Q: The target is ClpS, the ATP-dependent Clp protease adaptor from Bacteroidota, and the binder is an antibody Fv.

The target sequence is: MNTTEPYKAESEEADLLVADGNRYQLVVWNDEVNTFQWVIETLIEVCGHTPEQAEQSAMIIHTKGKYAVKEGAYNVLKSMRDTIVERGINATIEELSEK

The starting binder is: VH: EVQLVQSGAEVKKPGSSVKVSCKASGGTFRDLAISWVRQAPGQGLEWMGVILPGYGLTNYAQKFQGRVTITADESTSTAYMELSSLRSEDTAVYYCAREVTSVNPDDSWGQGTLVTVSS VL: NFMLTQPHSVSESPGKTVTISCTRSSGSIREFFVQWYQQRPGSAPTTVIYEDNKRISGVPDRFSGSIDSSSNSASLTISGLKTEDEADYYCQSWDTSVRDLVFGGGTKLTVL

Computed backbone of the complex, before any changes:
Amino acid sequence: MNTTEPYKAESEEADLLVADGNRYQLVVWNDEVNTFQWVIETLIEVCGHTPEQAEQSAMIIHTKGKYAVKEGAYNVLKSMRDTIVERGINATIEELSEK
Amino acid sequence: EVQLVQSGAEVKKPGSSVKVSCKASGGTFRDLAISWVRQAPGQGLEWMGVILPGYGLTNYAQKFQGRVTITADESTSTAYMELSSLRSEDTAVYYCAREVTSVNPDDSWGQGTLVTVSS
Amino acid sequence: NFMLTQPHSVSESPGKTVTISCTRSSGSIREFFVQWYQQRPGSAPTTVIYEDNKRISGVPDRFSGSIDSSSNSASLTISGLKTEDEADYYCQSWDTSVRDLVFGGGTKLTVL
């Protein structure tokens, strides 16, 4: 018999984050390592951007230092963020401000 | 290190177009991001758009969408801004400037180009 | 769309400290980086602060930038004021919703 405290706590935290009235955004950050084309390819493959959308997003990342490339529920964005980070691109999940 | 030198002042009539040049030296032109910013007399700064010369990609401010065209010529290391359908309100100094980020932390501004639109 | 609001003018004596505010009208000031520009009369602007609080090479360390989430504002602070600091100062941030760059209205700094 094994009751995992981490599993229980993780499940409760995930439920609370999903039930939160806030939405999240996936932010990709510029760096000196990743090529423009690699960022474009990643946005298409991981975030489902069209080629045109990925080019514009990569342009903003490159010229302005960062861009919010996707909005959504925390759990969905976490999967994308983790995959982007595995590709060597810096990405974070940030809470959207009330408007 | 990167220096931006702009074309000279212009006097234009309403309804015409103007094309201002911005020649870069002291760097690798295709790696730059060049913005265009204008300033009407006694007024603040107003962003017009940006170009990535190595990719030919542009983003235009909504206010100028449809009237502005930003281009670049790699062979001459020169960016251009063309503004069409000029009005008296377009009288301003037009600047080109290099984009600044932590990856490209160097600042460079052109000297400015006065465009006067008068009948 | 948001606006960045700056005081029209500020003044202070040499050797003192001045803070120029830049308040974002809607959405969070932390949504995107703030940059600061200096423009002396008759000259092109120059960048003094980028990415909220980083100085351009050659800008004295008496210039600093900061972000205050509670007032939804950015600030440019200049300590040890010198007469050469007399200029117009502009803040700037990016509006991601419309892919447009927003400037503050500018602040004229007078050093008496």

Where does the antibody sit?

A: In the model it covers a helical surface including F36, M59, I60 and K64, along with strand residues W29, K66 and Y67 and nearby loops. All structures and binding outcomes here are computed, not measured.

Binder residues carry H: or L: for the heavy or light chain, numbered sequentially along each, and target residues have no prefix. The reference is the best design so far, initially the starting binder.

Q: H:E99, in CDR-H3, forms a salt bridge with K64. Does H:E99→D leave binding better or worse than the reference?

A: Worse, by prediction. The design has no reliable pose, so its contacts are unknown. Aspartate keeps the charge but is one carbon shorter, and may not reach the lysine as well.

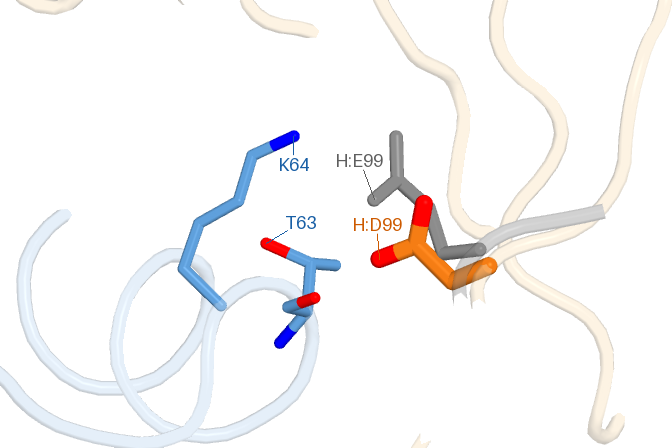
H:E99→D is overlaid on the reference pose near T63 and K64, with the old side chain gray, the new one orange and target residues blue. Throughout, dashed lines are the polar contacts of just the one model drawn; the discussion ignores those that don't recur across predictions.

Q: H:Y55, in CDR-H2, rests against F36. Is binding enhanced by H:Y55→L?

A: No, predicted binding is greatly diminished, and the binder's placement is uncertain. This reference may depend on the contact between the two rings, though no dependable structure confirms that.

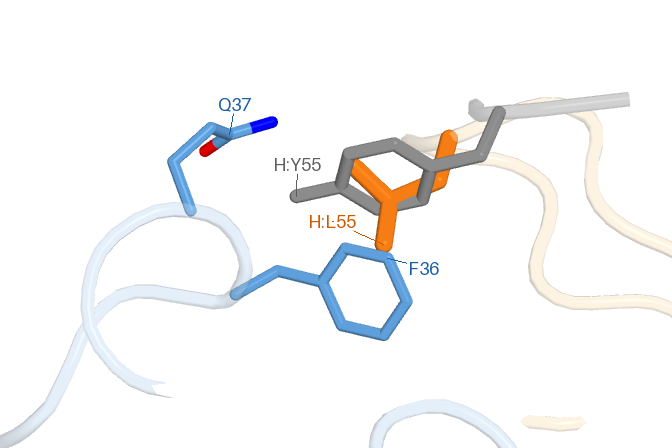
H:Y55→L is shown with target residues F36 and Q37.

Q: Return to H:E99 and its salt bridge with K64. Say whether H:E99→F raises binding.

A: It doesn't; it lowers computed binding sharply. No trustworthy pose emerges. A bulky, uncharged ring probably crowds the site while depriving the lysine of a polar partner.

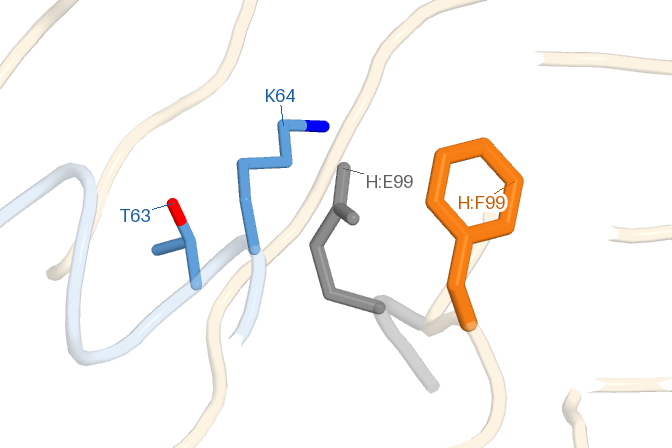
H:E99→F is overlaid on the reference pose beside T63 and K64.

Q: L:R99, in CDR-L3, lies against Q56 and I60 and hydrogen-bonds to Y67. What does L:R99→W do to binding?

A: It is predicted to weaken it. The model leaves the new contacts unresolved, but a rigid indole plausibly cannot match arginine's flexible reach and hydrogen bonding.

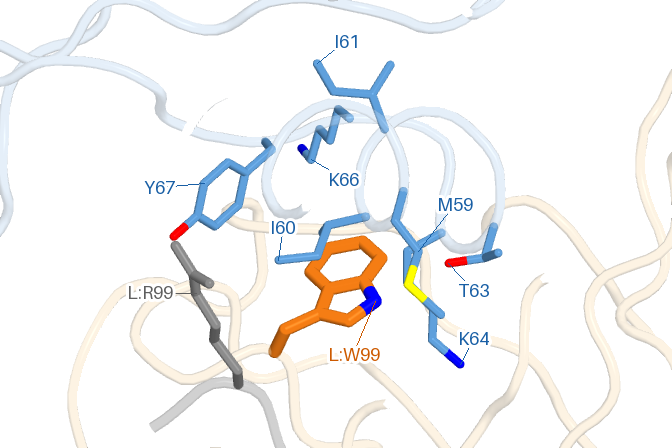
L:R99→W is overlaid on the reference pose near I60, K64, K66 and Y67.

Q: L:F32, in CDR-L1, touches K64 and K66. Tell me whether L:F32→M makes binding better or worse.

A: Far better in the prediction, and this design becomes the reference. Methionine touches the same lysines. Elsewhere, L:R30 gains a backbone hydrogen bond to K66 and H:T101 meets T63, while H:V103 loses N30 and L:R99 loses I60. A flexible side chain may fit the lysines' hydrocarbon stems better than a ring, letting the loop settle against the target.

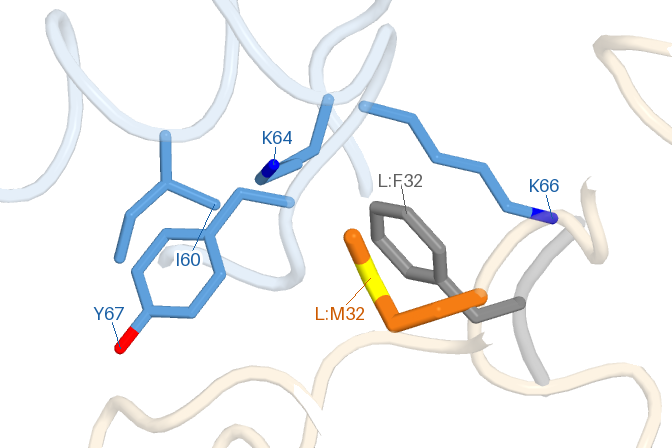
L:F32→M is shown with I60, K64, K66 and Y67.

Q: L:T96, in CDR-L3, sits against Y67. Does L:T96→F enhance binding?

A: No, modelled binding is diminished. Phenylalanine still meets Y67, so the contacts don't explain the drop. The position may simply suit a smaller or more polar residue.

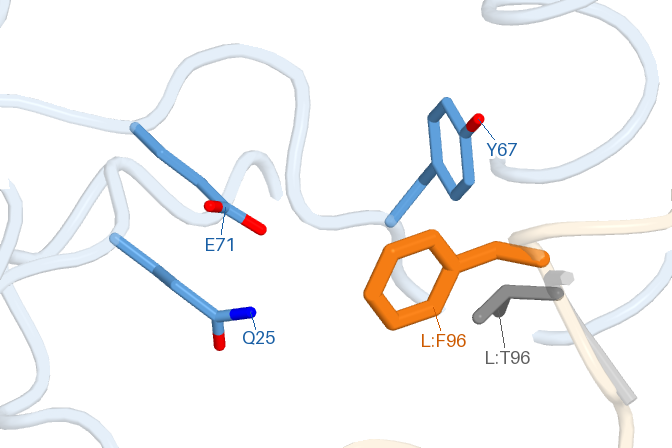
L:T96→F is shown with Q25, Y67 and E71.

Q: H:A33, in CDR-H1, only grazes T63. Say whether H:A33→Y raises binding.

A: It doesn't; it lowers predicted binding. Tyrosine reaches M59, H62 and T63 and hydrogen-bonds to H62, and H:T58 gains a backbone hydrogen bond to Q56. However, H:L52 and H:N59 lose M59, and H:T101 loses T63. The large ring seems to win its contacts by displacing neighbours whose packing is worth more.

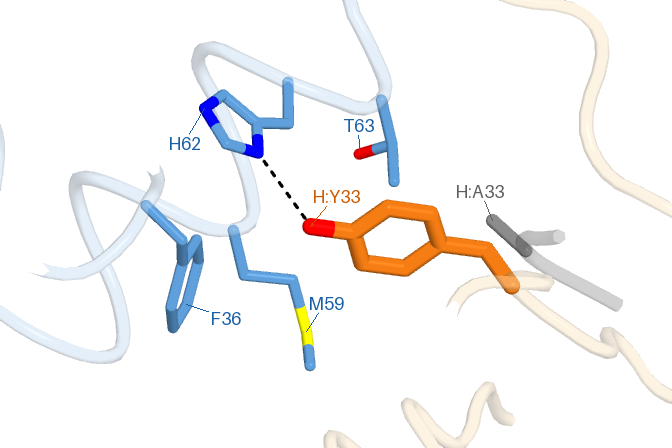
H:A33→Y is shown with F36, M59, H62 and T63.

Q: L:W94, in CDR-L3, presses against I60 and K64. What does L:W94→F do?

A: It strengthens computed binding, so the swap joins L:F32→M in the reference. Phenylalanine keeps the same partners, and L:R99 regains I60. The smaller ring probably supplies enough hydrophobic surface while leaving room for the arginine.

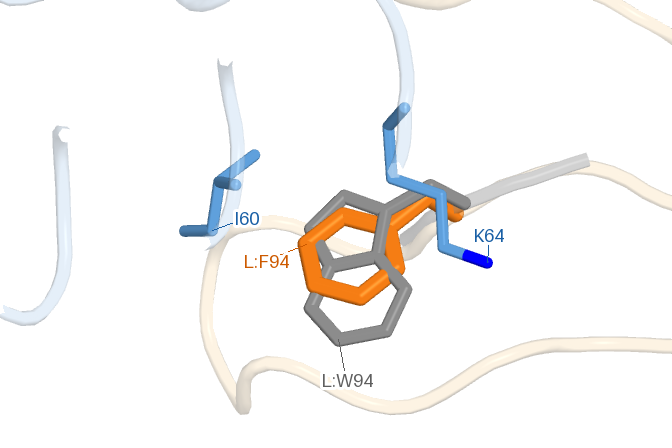
L:W94→F is shown with I60 and K64.

Q: L:L101, also in CDR-L3, touches K64. Is binding better or worse with L:L101→F?

A: Far worse, as modelled. Phenylalanine still touches K64, so no lost contact accounts for it. A larger nonpolar group may be hard to accommodate near the lysine's charged tip.

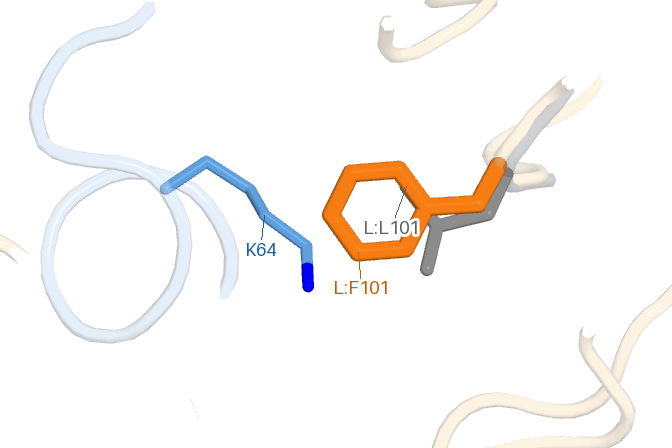
L:L101→F is shown beside K64.

Q: L:F33, in CDR-L1, covers W29, G65 and K66. Is binding enhanced by L:F33→S?

A: No, it is predicted to be greatly diminished. Serine only brushes K64 and K66, and H:T101 loses its contact with K64. Because glycine has no side chain, the surface at G65 likely offers a shelf that a ring can cover and serine cannot.

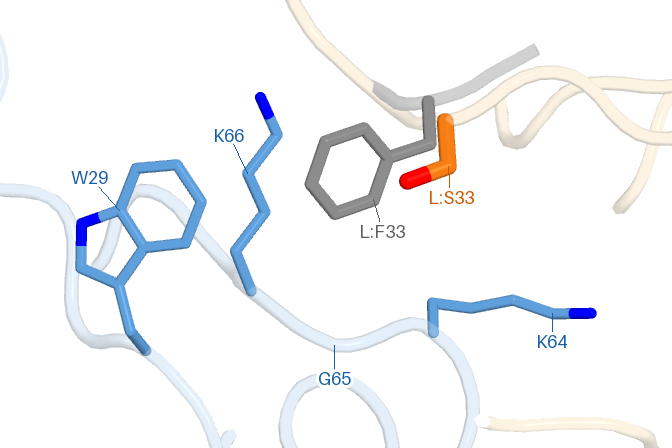
L:F33→S is shown with W29, K64, G65 and K66.

Q: Back to L:L101, which lies against K64. Say whether L:L101→D raises binding.

A: It does in the prediction, and the swap is carried into the reference. Aspartate forms a salt bridge with K64, which also pairs with H:E99. Together with the phenylalanine result, this suggests that the position rewards complementary charge over hydrophobic bulk.

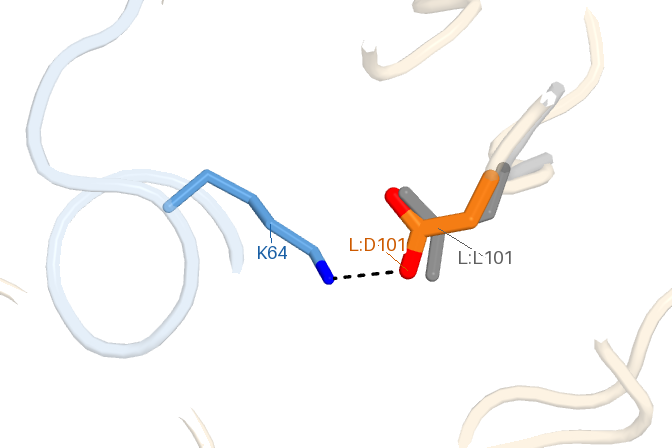
L:L101→D is shown beside K64.

Q: H:Y55 still rests against F36. What does H:Y55→L do in the current reference?

A: Nothing notable; predicted binding holds steady, and the reference stays. Leucine keeps the F36 contact, while framework residue L:N72 loses a contact with the target's K99. The same swap is very costly in the starting binder, so the light-chain changes may anchor the complex enough to make this ring dispensable.

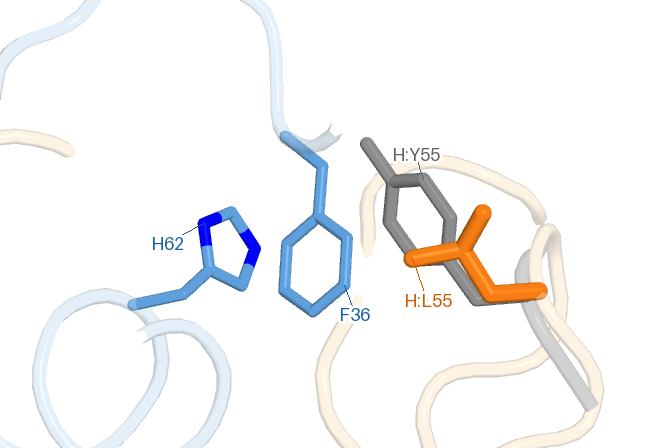
H:Y55→L is shown with F36 and H62.

Q: H:T58, in CDR-H2, skims M59. Tell me whether H:T58→N leaves binding better or worse.

A: Neither; computed binding looks about equal, and the swap is not kept. Asparagine also makes only glancing contact with M59, and L:R99 loses a hydrogen bond to Q56. Both threonine and asparagine probably sit too far toward the edge to contribute much.

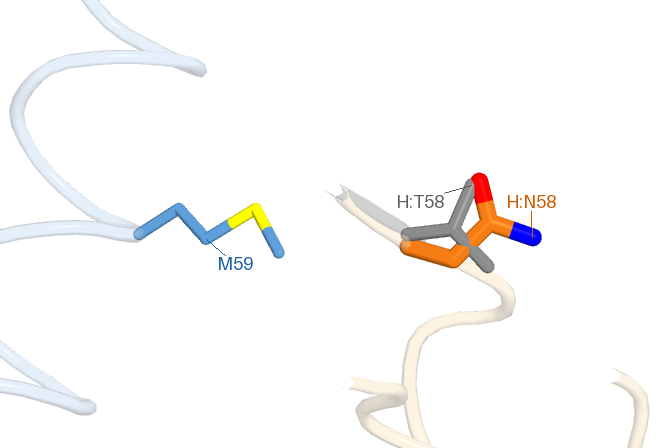
H:T58→N is shown beside M59.

Q: L:S28, in CDR-L1, has no consistent contact with the target. Does L:S28→D enhance binding?

A: No, predicted binding is essentially unaltered, so the reference stands. Aspartate hydrogen-bonds to the target's S97, while L:N72 loses K99. The gain and loss may cancel, or contacts with the end of the target chain may be worth little.

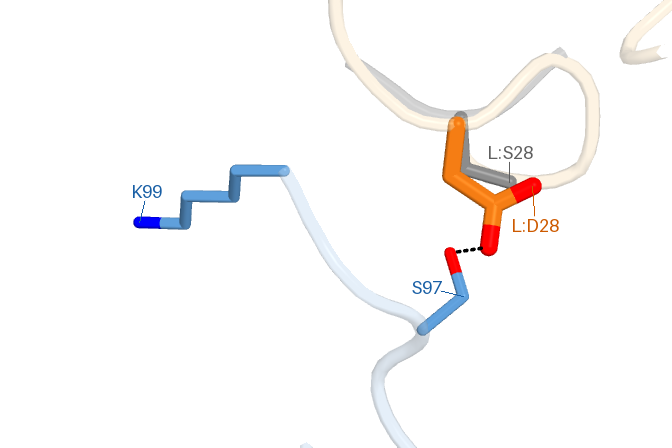
L:S28→D is shown with target residues S97 and K99.

Q: Take H:Y55 and its contact with F36 again. Say whether H:Y55→F raises binding.

A: It doesn't; modelled binding is flat, and tyrosine stays. Phenylalanine meets F36 too, suggesting that the hydroxyl adds little. As with leucine, hydrophobic contact appears sufficient in this reference.

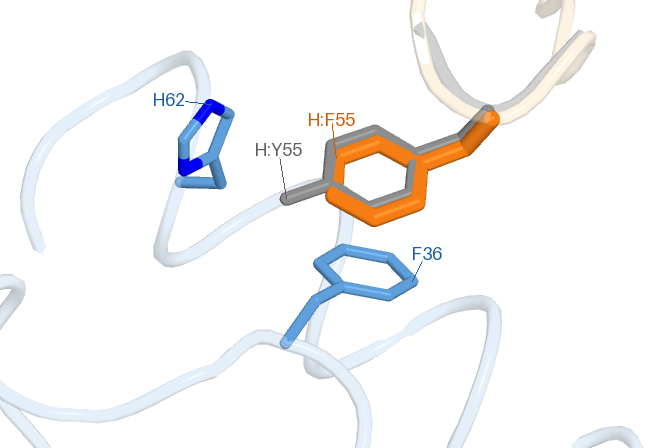
H:Y55→F is shown with F36 and H62.

Q: H:E99 still forms its salt bridge with K64. What does H:E99→Q do to binding?

A: Nothing notable; it is expected to hold steady, and the reference is unchanged. Glutamine hydrogen-bonds to K64, while L:N72 loses K99 and L:R99 loses both its packing and its hydrogen bond with Q56. Unlike aspartate or phenylalanine, glutamine keeps glutamate's length along with a polar tip. That may suffice now that L:D101 supplies a negative charge, though the differing backgrounds prevent a clean comparison.

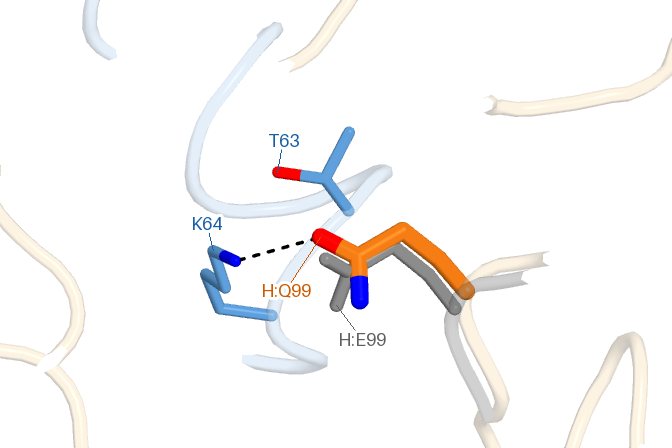
H:E99→Q is shown with T63 and K64.

Q: Which design is best overall?

A: The one carrying L:F32→M + L:W94→F + L:L101→D. It is predicted to bind far better than the start, and its interface is modelled with confidence.

Its sequence is: VH: EVQLVQSGAEVKKPGSSVKVSCKASGGTFRDLAISWVRQAPGQGLEWMGVILPGYGLTNYAQKFQGRVTITADESTSTAYMELSSLRSEDTAVYYCAREVTSVNPDDSWGQGTLVTVSS VL: NFMLTQPHSVSESPGKTVTISCTRSSGSIREMFVQWYQQRPGSAPTTVIYEDNKRISGVPDRFSGSIDSSSNSASLTISGLKTEDEADYYCQSFDTSVRDDVFGGGTKLTVL

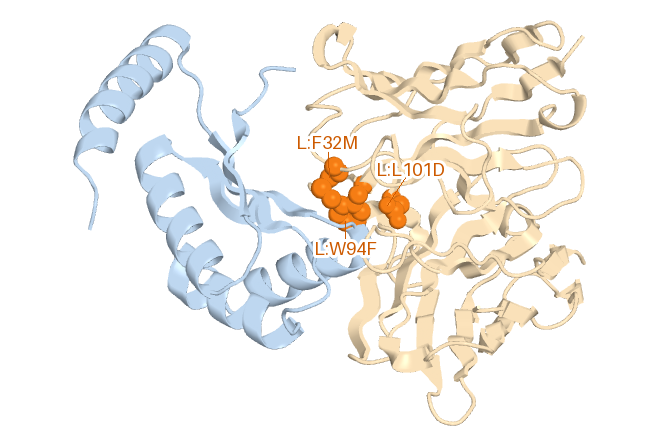
The whole final complex is shown with the target pale blue, the binder pale orange and the side chains that differ from the start as orange spheres.

Q: What does this target want from a binder?

A: The predictions favor an interface built around K64, with polar partners for its charged tip and moderately sized nonpolar groups along its stem. That means aspartate at L:101 and glutamate at H:99, where glutamine also serves in the final background. Methionine at L:32 and phenylalanine at L:94 are preferred to the bulkier residues they replace.

Around that centre, they favor a ring at L:33 over W29, G65 and K66, arginine at L:99 beside Q56 and I60, and threonine at L:96 against Y67. H:L52 and H:L57 cover the hydrophobic patch at F36 and M59, although no swap tests them. H:55 accepts tyrosine, phenylalanine or leucine once the light-chain swaps are present.

The predictions argue against shortening H:99 to aspartate, cutting L:33 down to serine, or putting large aromatic groups at H:33, H:99, L:96, L:99 or L:101. On this surface they favor fit and complementary charge over added bulk, even when that bulk brings new contacts.